# Side-chain replacements in a minibinder against a Mycobacteroides protein

The target is a pyridoxamine 5'-phosphate oxidase family protein from Mycobacteroides.

Target sequence: MDYRRFDGGLDIGQLPAGAEQLGSRQAMQLLASVGYGRIVFTFNALPAIRPLNHVVEHGLIILRTRLTFPASIAAQPANAVVVTYEADNFDPLTETGWTVVITGQANTLTNPDQTSHYKQSLLPWINHGTDTVLAIKPNIITGFRITQKP

Starting binder sequence: PTRLERVLAGLPEDQRDIIRMDVASMRRRGGDPAKVRRYLRIAKDMLTEFEGVDFTDELFEASFEWVMAQ

In silico complex, binder last:
């Protein structure tokens, strides 16, 4: 028997039927279409995840964070902090939707005009009592979208 | 080509795409001239700081003109 067809031993990396990988521009546009996601960071040498409200402007993901947010990711004085940010919009009834995952450098905005502007435009309900604004500069942009064919 | 596209041609491709997305968003959002200038001042500061954009007065005025057109 010819086994030339047995070279698909890795199924875990395959996309679902009807999925397409997103280009970076398309991914950022989808990320901009929703108002919140979740940030993944390191806290006490462990992975941590927190929901945050965001906007996408200037090619950046802009977030409002609480002062007690463990990483104070952009406030660390010594080094740039790399984080991951994810947002999605999935409809289980239609089995369609998308997810976007961004990995990049996070910095706290220090200019009062910038921070005042974004504190007025970002929804605070997830981040009640926040004092700082964080910007994530994307380095790695990935994601996929699932559409159903007629 | 528009005045904005002529000015953008002097910038790296990735910076051009970012600015195009910003001004398109500003045009969709709309607003009076003072509101648009405020958005552009913030964008100028952010792009200079995080992307190293040389955000000249010419780029500012070309962007404003483009956002306010129709």
């Amino acid at each position: 028997m010819d086994y030339r067809r047995f070279d698909g031993g890795l199924d875990i990396g395959q996309l679902p039927a009807g999925a397409e990988q997103l280009g970076s521009r398309q991914a950022m546009q989808l990320l901009a279409s929703v108002g919140y996601g979740r940030i993944v960071f390191t806290f006490n040498a462990l992975p941590a995840i927190r929901p945050l409200n965001h906007v996408v402007e200037h090619g950046l993901i802009i977030l409002r964070t609480r002062l007690t947010f463990p990483a104070s990711i952009a406030a660390q004085p010594a080094n740039a902090v790399v984080v991951t940010y994810e947002a999605d919009n999935f409809d289980p009834l239609t089995e369609t939707g998308w997810t976007v995952v961004i990995t990049g450098q996070a910095n706290t905005l220090t200019n009062p005009d910038q921070t005042s502007h974004y504190k007025q435009s970002l929804l605070p309900w997830i981040n009640h009592g926040t004092d700082t604004v964080l910007a994530i500069k994307p380095n790695i942009i990935t994601g996929f979208r699932i559409t159903q064919k007629p | 080509p528009t005045r904005l596209e002529r000015v953008l041609a002097g910038l790296p491709e990735d910076q051009r795409d970012i600015i195009r997305m910003d001004v398109a968003s500003m045009r969709r959002r709309g607003g009076d001239p003072a509101k648009v200038r405020r958005y552009l001042r913030i964008a100028k500061d952010m792009l200079t700081e995080f992307e190293g954009v040389d955000f000249t007065d010419e780029l500012f005025e070309a962007s404003f003109e483009w956002v306010m057109a129709q």

All structures and effects on binding described here are computed, and none has been measured.

## Round 1: M46F

M46F, in the binder's third helix, is predicted to be severely damaging relative to the starting design. The methionine lies against target H58, L109 and Q114, whereas the variant cannot be placed reliably on the target. A rigid ring may be hard to accommodate among these particular neighbours, but there are no new contacts to test that idea.

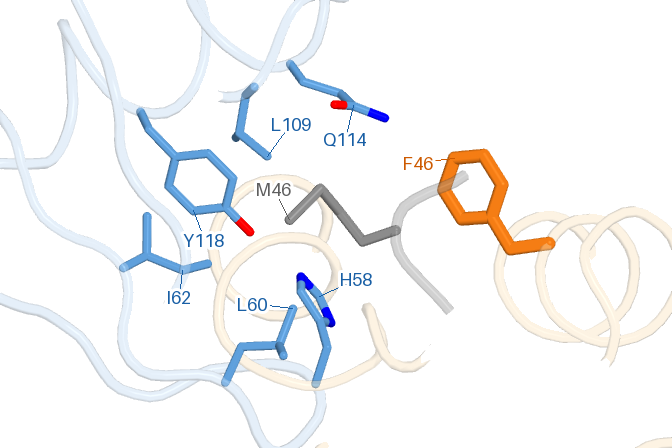
M46F is overlaid on the starting pose, with the old side chain gray, the new one orange and target residues, including H58, L109 and Q114, blue. Only one of the repeated predictions is pictured each time, with dashes for its possible hydrogen bonds; some don't hold up in repeat predictions, and the text doesn't count them.

## Round 2: M46A

The M46A variant is expected to be a weaker binder than the starting design. Alanine still reaches target H58 but falls short of L109 and Q114, probably leaving empty space at the interface. Binder I42 and F50 also lose some packing, and a new salt bridge from binder R41 to target D113 does not compensate.

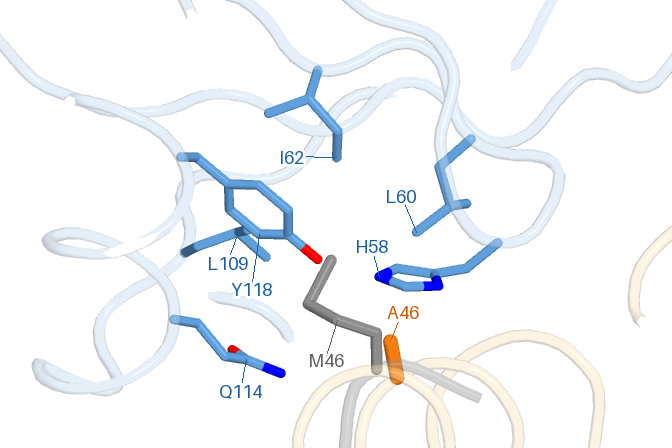
M46A is shown with target H58, L109 and Q114.

## Round 3: E49P

The predicted effect of E49P, also in the third helix, is negative. The glutamate's hydrogen bond to target Q114 disappears, as does the contact between binder I42 and target Y118. Proline lacks a backbone amide hydrogen and may disturb the helix as well.

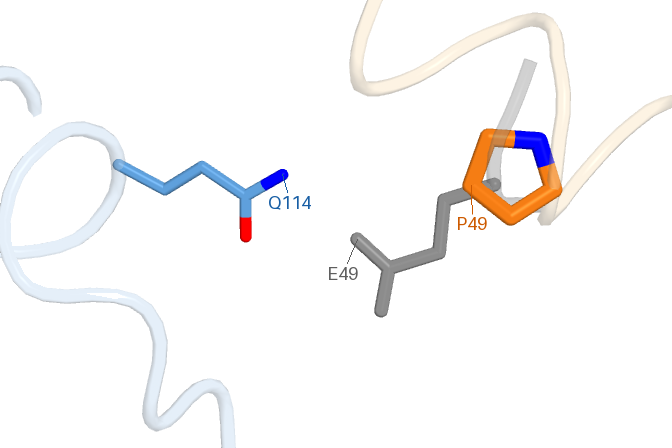
E49P is shown beside target Q114.

## Round 4: Y39D+I42L

Y39D+I42L, a pair in the third helix, is predicted to be advantageous and becomes the current lead. Y39 rests against target H117, while the aspartate has no lasting partner. At position 42, leucine keeps target H117 and exchanges Y118 for Q114 along the same target helix. Binder F50 loses its contact with target A135. These contacts do not readily explain the gain, and neither replacement can be credited alone.

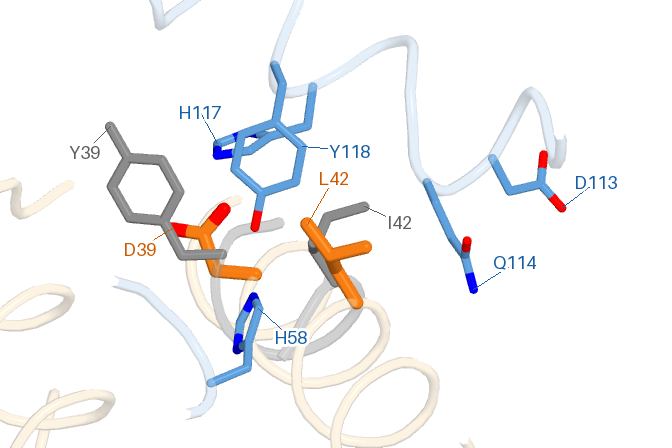
Y39D+I42L is shown with target Q114, H117 and Y118.

## Round 5: A43F+E49A

A43F+E49A scores far below the current lead in the predictions. Before these third-helix replacements, A43 grazes target H58 and E49 hydrogen-bonds to target Q114; afterwards no dependable binding arrangement emerges. The ring may crowd H58, and alanine cannot make the hydrogen bond, so either could be responsible.

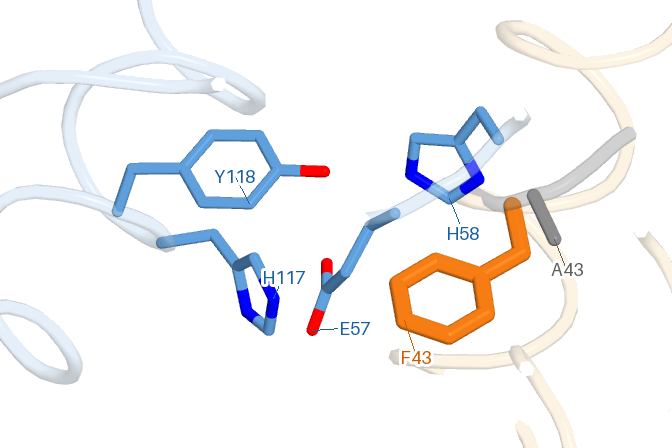
A43F is shown with target E57, H58, H117 and Y118.

## Round 6: D14E+E49K

D14E+E49K is expected to hurt binding. Position 14, in the binder's second helix, has no persistent target contact with either acid. Lysine at 49 reverses the charge and gives up the hydrogen bond to target Q114, making it the likelier cause, though it is not tested alone.

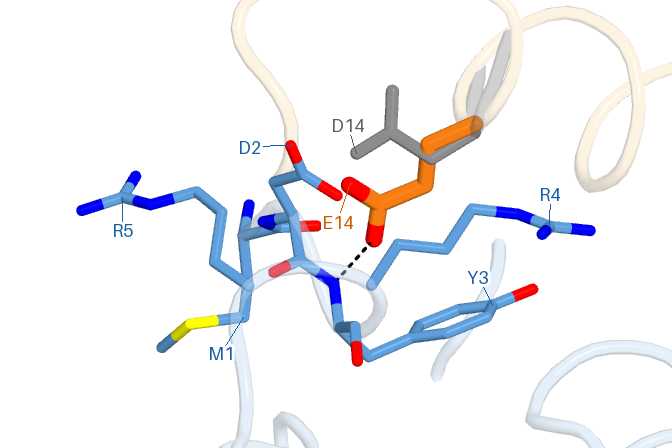
D14E is shown with target residues M1 through R5.

## Round 7: D22E

In the second helix, D22E is predicted to be highly damaging. The aspartate sits against target H58 and hydrogen-bonds to both its backbone and its side chain, whereas the glutamate variant finds no convincing position on the target. Since the charge is unchanged, the result suggests that these bonds depend on the exact reach of the shorter acid.

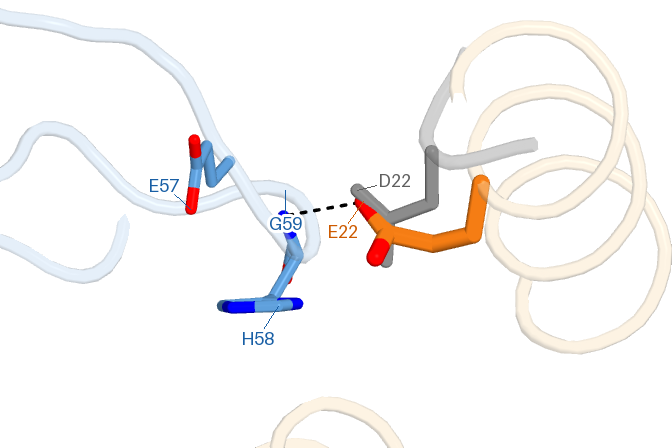
D22E is shown beside target E57, H58 and G59.

## Round 8: A34R+L42W

A34R+L42W, in the third helix, is predicted to be tolerated, with about the same result as the current lead, which is retained. Position 34 makes no sustained target contact in either form. Tryptophan keeps leucine's contacts with target Q114 and H117 and adds H58, so position 42 appears to have room for bulk. Elsewhere, binder R20 meets target R25 while binder R29 loses its salt bridge to target E57, and the gains and loss may cancel.

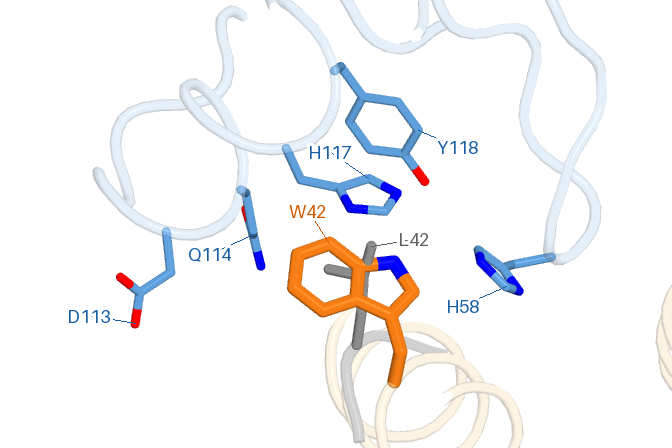
L42W is shown with target H58, Q114 and H117.

## Round 9: D17E+M46T

The predicted effect of D17E+M46T is strongly negative. Position 17, in the second helix, still touches target R25 but no longer forms a salt bridge with it. Threonine at 46 keeps target H58 and hydrogen-bonds to Q114, yet loses L109. A short polar side chain seems a poor substitute for methionine's nonpolar reach, although both replacements may contribute.

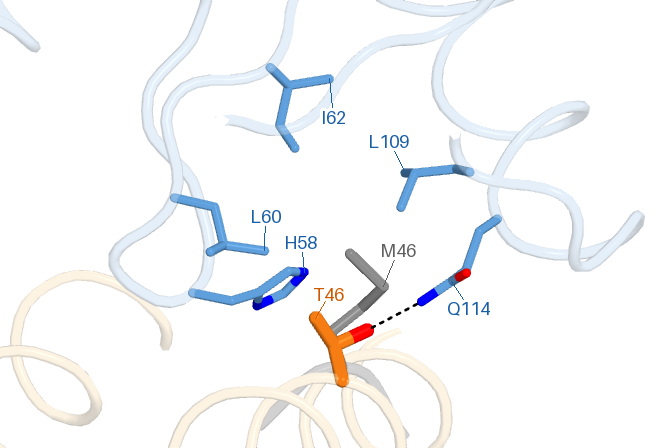
M46T is shown with target H58, L109 and Q114.

## Round 10: M21Q+E51D

With M21Q+E51D, the design is expected to be a weaker binder. M21, in the second helix, lies across M28 and Q29 of a target helix, while the more polar glutamine only brushes target R25 and Q29. Either acid at binder position 51 makes marginal contact with target H58 and K137, so the lost methionine packing is the more plausible explanation.

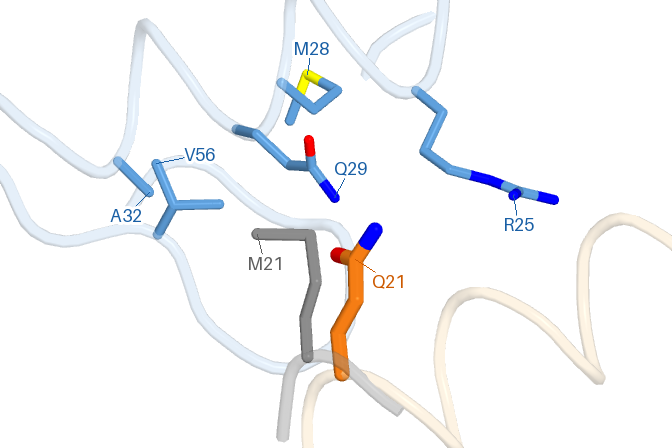
M21Q is shown with target R25, M28 and Q29.

## Round 11: D17E+L42D

D17E+L42D is predicted to be damaging. This time glutamate at 17 preserves both the packing and the salt bridge with target R25. Aspartate at 42 trades leucine's contacts with target Q114 and H117 for glancing ones with D113 and H117. Losing nonpolar surface and bringing two acids together could account for the decline.

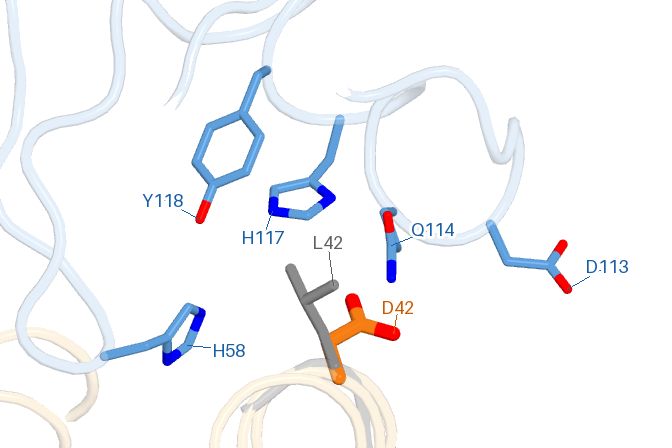
L42D is shown with target D113, Q114 and H117.

## Round 12: I18L+R29L

The second-helix pair I18L+R29L is expected to hurt considerably. Isoleucine fits against the target loop at H58 and G59, which the differently branched leucine hardly reaches. Leucine at 29 cannot replace the arginine's salt bridge to target E57. Binder M21 also loses target M28 and Q29, suggesting that the pair loosens this helix more widely.

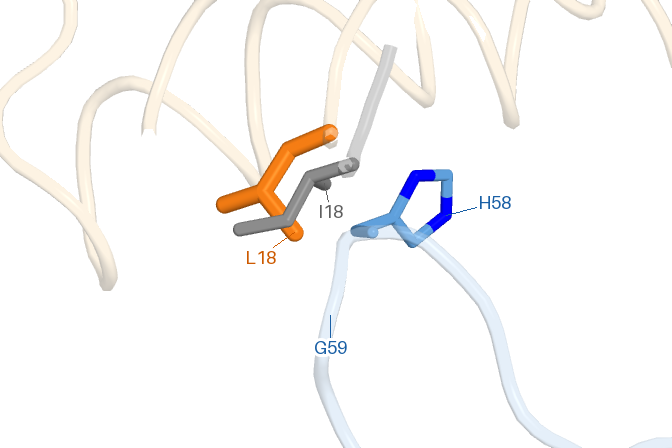
I18L is shown beside target H58 and G59.

## Round 13: I18T+M46H

In the calculations, I18T+M46H scores far below the current lead. I18 normally covers target H58 and G59, and M46 meets target H58, L109 and Q114, but the variant yields no trustworthy complex. Both replacements put more polar groups at packing positions, a possible cause that cannot be assigned to either one.

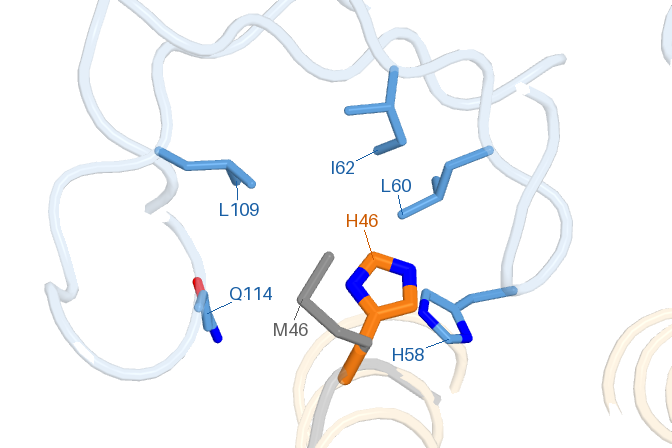
M46H is overlaid on the earlier design's pose, near target H58, L109 and Q114.

## Round 14: M46F

M46F, now made alongside D39 and L42, is expected to help and is carried into the current lead. Phenylalanine retains methionine's contacts with target H58, L109 and Q114. It also reaches target L60 and I62 on a strand and Y118 on a helix, apparently filling a largely hydrophobic pocket more completely.

The same replacement is predicted to be severely damaging in round 1, and the backgrounds differ only by Y39D+I42L. One possibility is that L42, which unlike I42 does not lean on target Y118, leaves room for the ring, though position 39 may also matter.

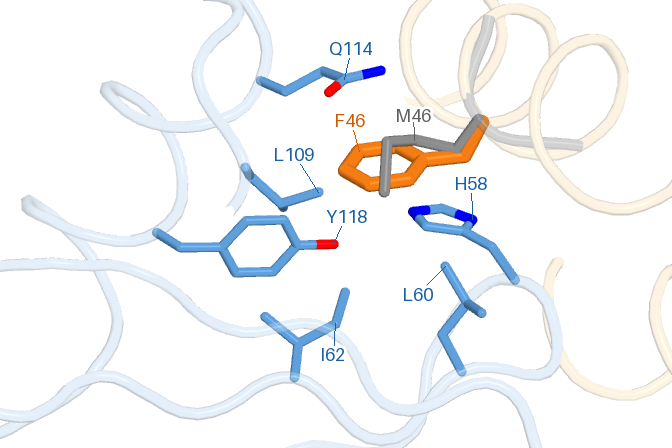
M46F is shown among target H58, L60, I62, L109, Q114 and Y118.

## Round 15: F50I

For F50I, a turn further along the third helix, the predicted effect is negative. Isoleucine keeps the contact with target L60 and the backbone hydrogen bond to K137, but misses L109. The current lead's salt bridge between binder E51 and target K137 is also lost. The larger ring seems better able to span both leucines.

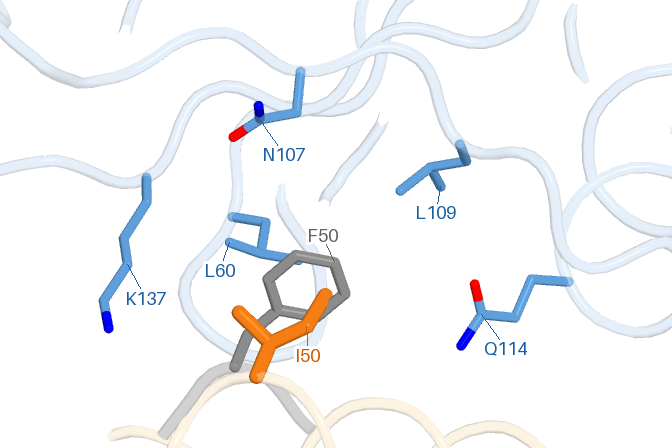
F50I is shown with target L60, L109 and K137.

## Round 16: V7A+F46M

The V7A+F46M variant is expected to be a weaker binder. Position 7, in the first helix, has no stable target contact before or after. Returning to methionine surrenders target L60, I62 and Y118, and binder E51 loses its salt bridge to target K137. This agrees with round 14, although V7A could have its own effect on the fold.

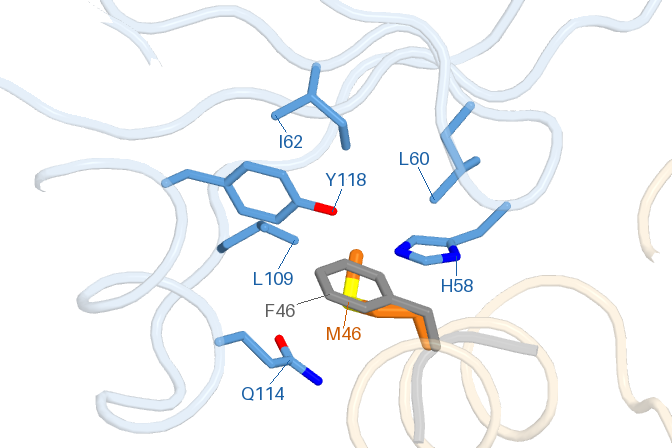
F46M is shown with target L60, I62 and Y118.

## Round 17: R29E+F46M

R29E+F46M is predicted to be very damaging. The losses of round 16 recur, even though binder L42 gains contact with target Y118. In addition, glutamate at 29 abolishes the salt bridge to target E57 and may be repelled by it. The steeper fall suggests that the positive charge matters, though R29E is not tested alone.

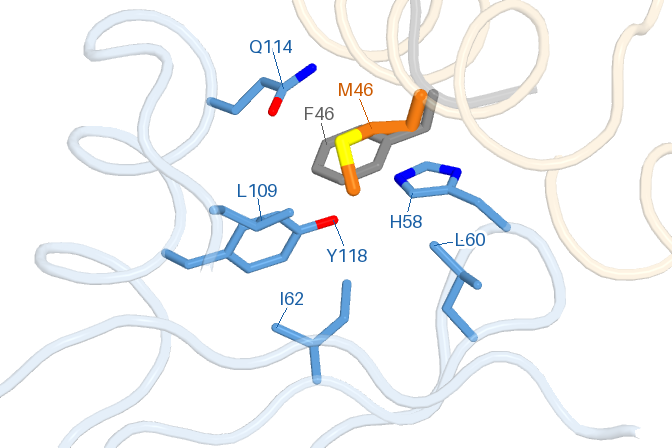
F46M is shown amid target H58, L60, I62 and Y118.

## Round 18: E49R

E49R is expected to hurt greatly. Glutamate hydrogen-bonds to target Q114, whereas arginine finds no steady partner. Proline and lysine lose the same bond, which supports a preference for an acceptor here, although that loss alone does not explain why this penalty is larger.

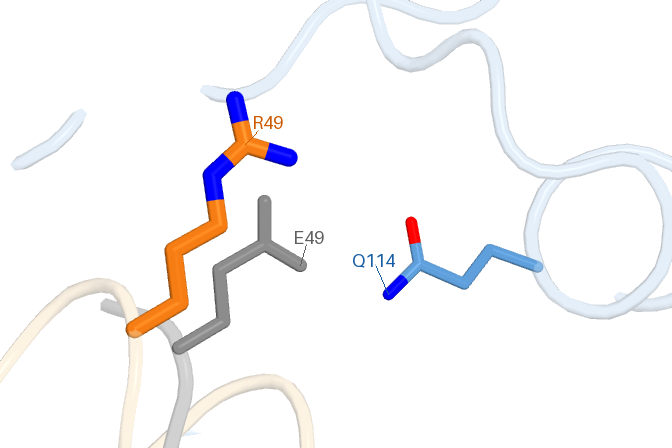
E49R is shown beside target Q114.

## Round 19: D17E+A43L

D17E+A43L has a strongly negative predicted effect. Glutamate at 17 adds a salt bridge to target R25, which D17 merely rests against in the current lead. Leucine at 43 presses on target H58 where alanine only skims it, and binder L47 loses its own H58 contact. Binder E49 and F50 newly meet target S72. The extra bulk may shift the third helix, but the pair does not isolate that effect.

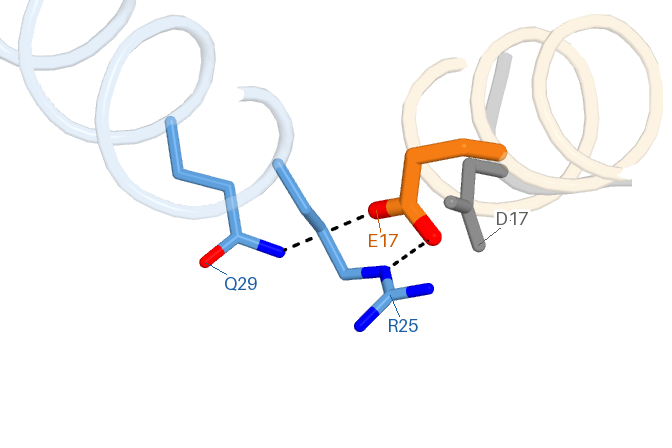
D17E is shown with target R25 and Q29.

## The design carrying Y39D+I42L+M46F

The best design overall combines the replacements of rounds 4 and 14. It has a confidently modelled interface and is expected to be a much stronger binder than the starting design.

Final binder sequence: PTRLERVLAGLPEDQRDIIRMDVASMRRRGGDPAKVRRDLRLAKDFLTEFEGVDFTDELFEASFEWVMAQ

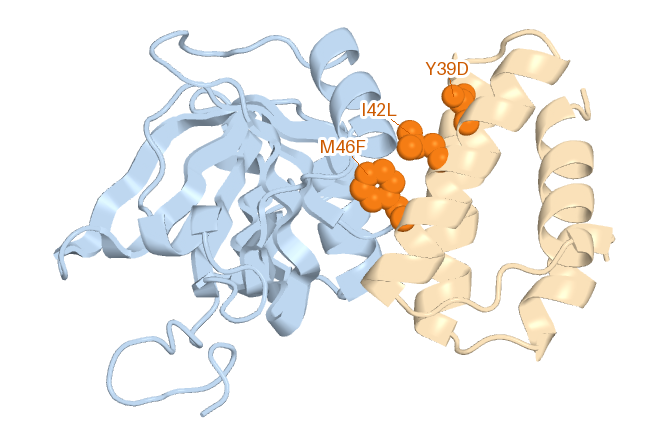
The final complex is shown with the target pale blue, the binder pale orange and the side chains changed by Y39D+I42L+M46F as orange spheres.

## What the target wants from a binder

The predictions favor a binder that engages the target's H58 loop from two helices. On the binder's second helix, they call for a short acid at 22 to hydrogen-bond to H58, isoleucine at 18 against the loop, methionine at 21 on target M28 and Q29, and arginine at 29 opposite target E57. Of these, only D22 is supported by a single replacement.

On the third helix, they favor phenylalanine at 46 in the pocket lined by target L60, I62, L109 and Y118, a benefit seen only with D39 and L42 present. Phenylalanine is also preferred at 50, across target L60 and L109, and glutamate at 49, paired with target Q114. Position 42 appears to suit a hydrophobic residue, even a large one, while 43 seems best kept small beside the contact between binder L47 and target H58.

The predictions disfavor lengthening the acid at 22, short or polar side chains at 46, proline or a positive charge at 49, and probably an acid at 42 or the loss of arginine at 29. They also favor judging each side chain together with its neighbours, since the same ring at 46 is predicted to be damaging in one background and advantageous in another.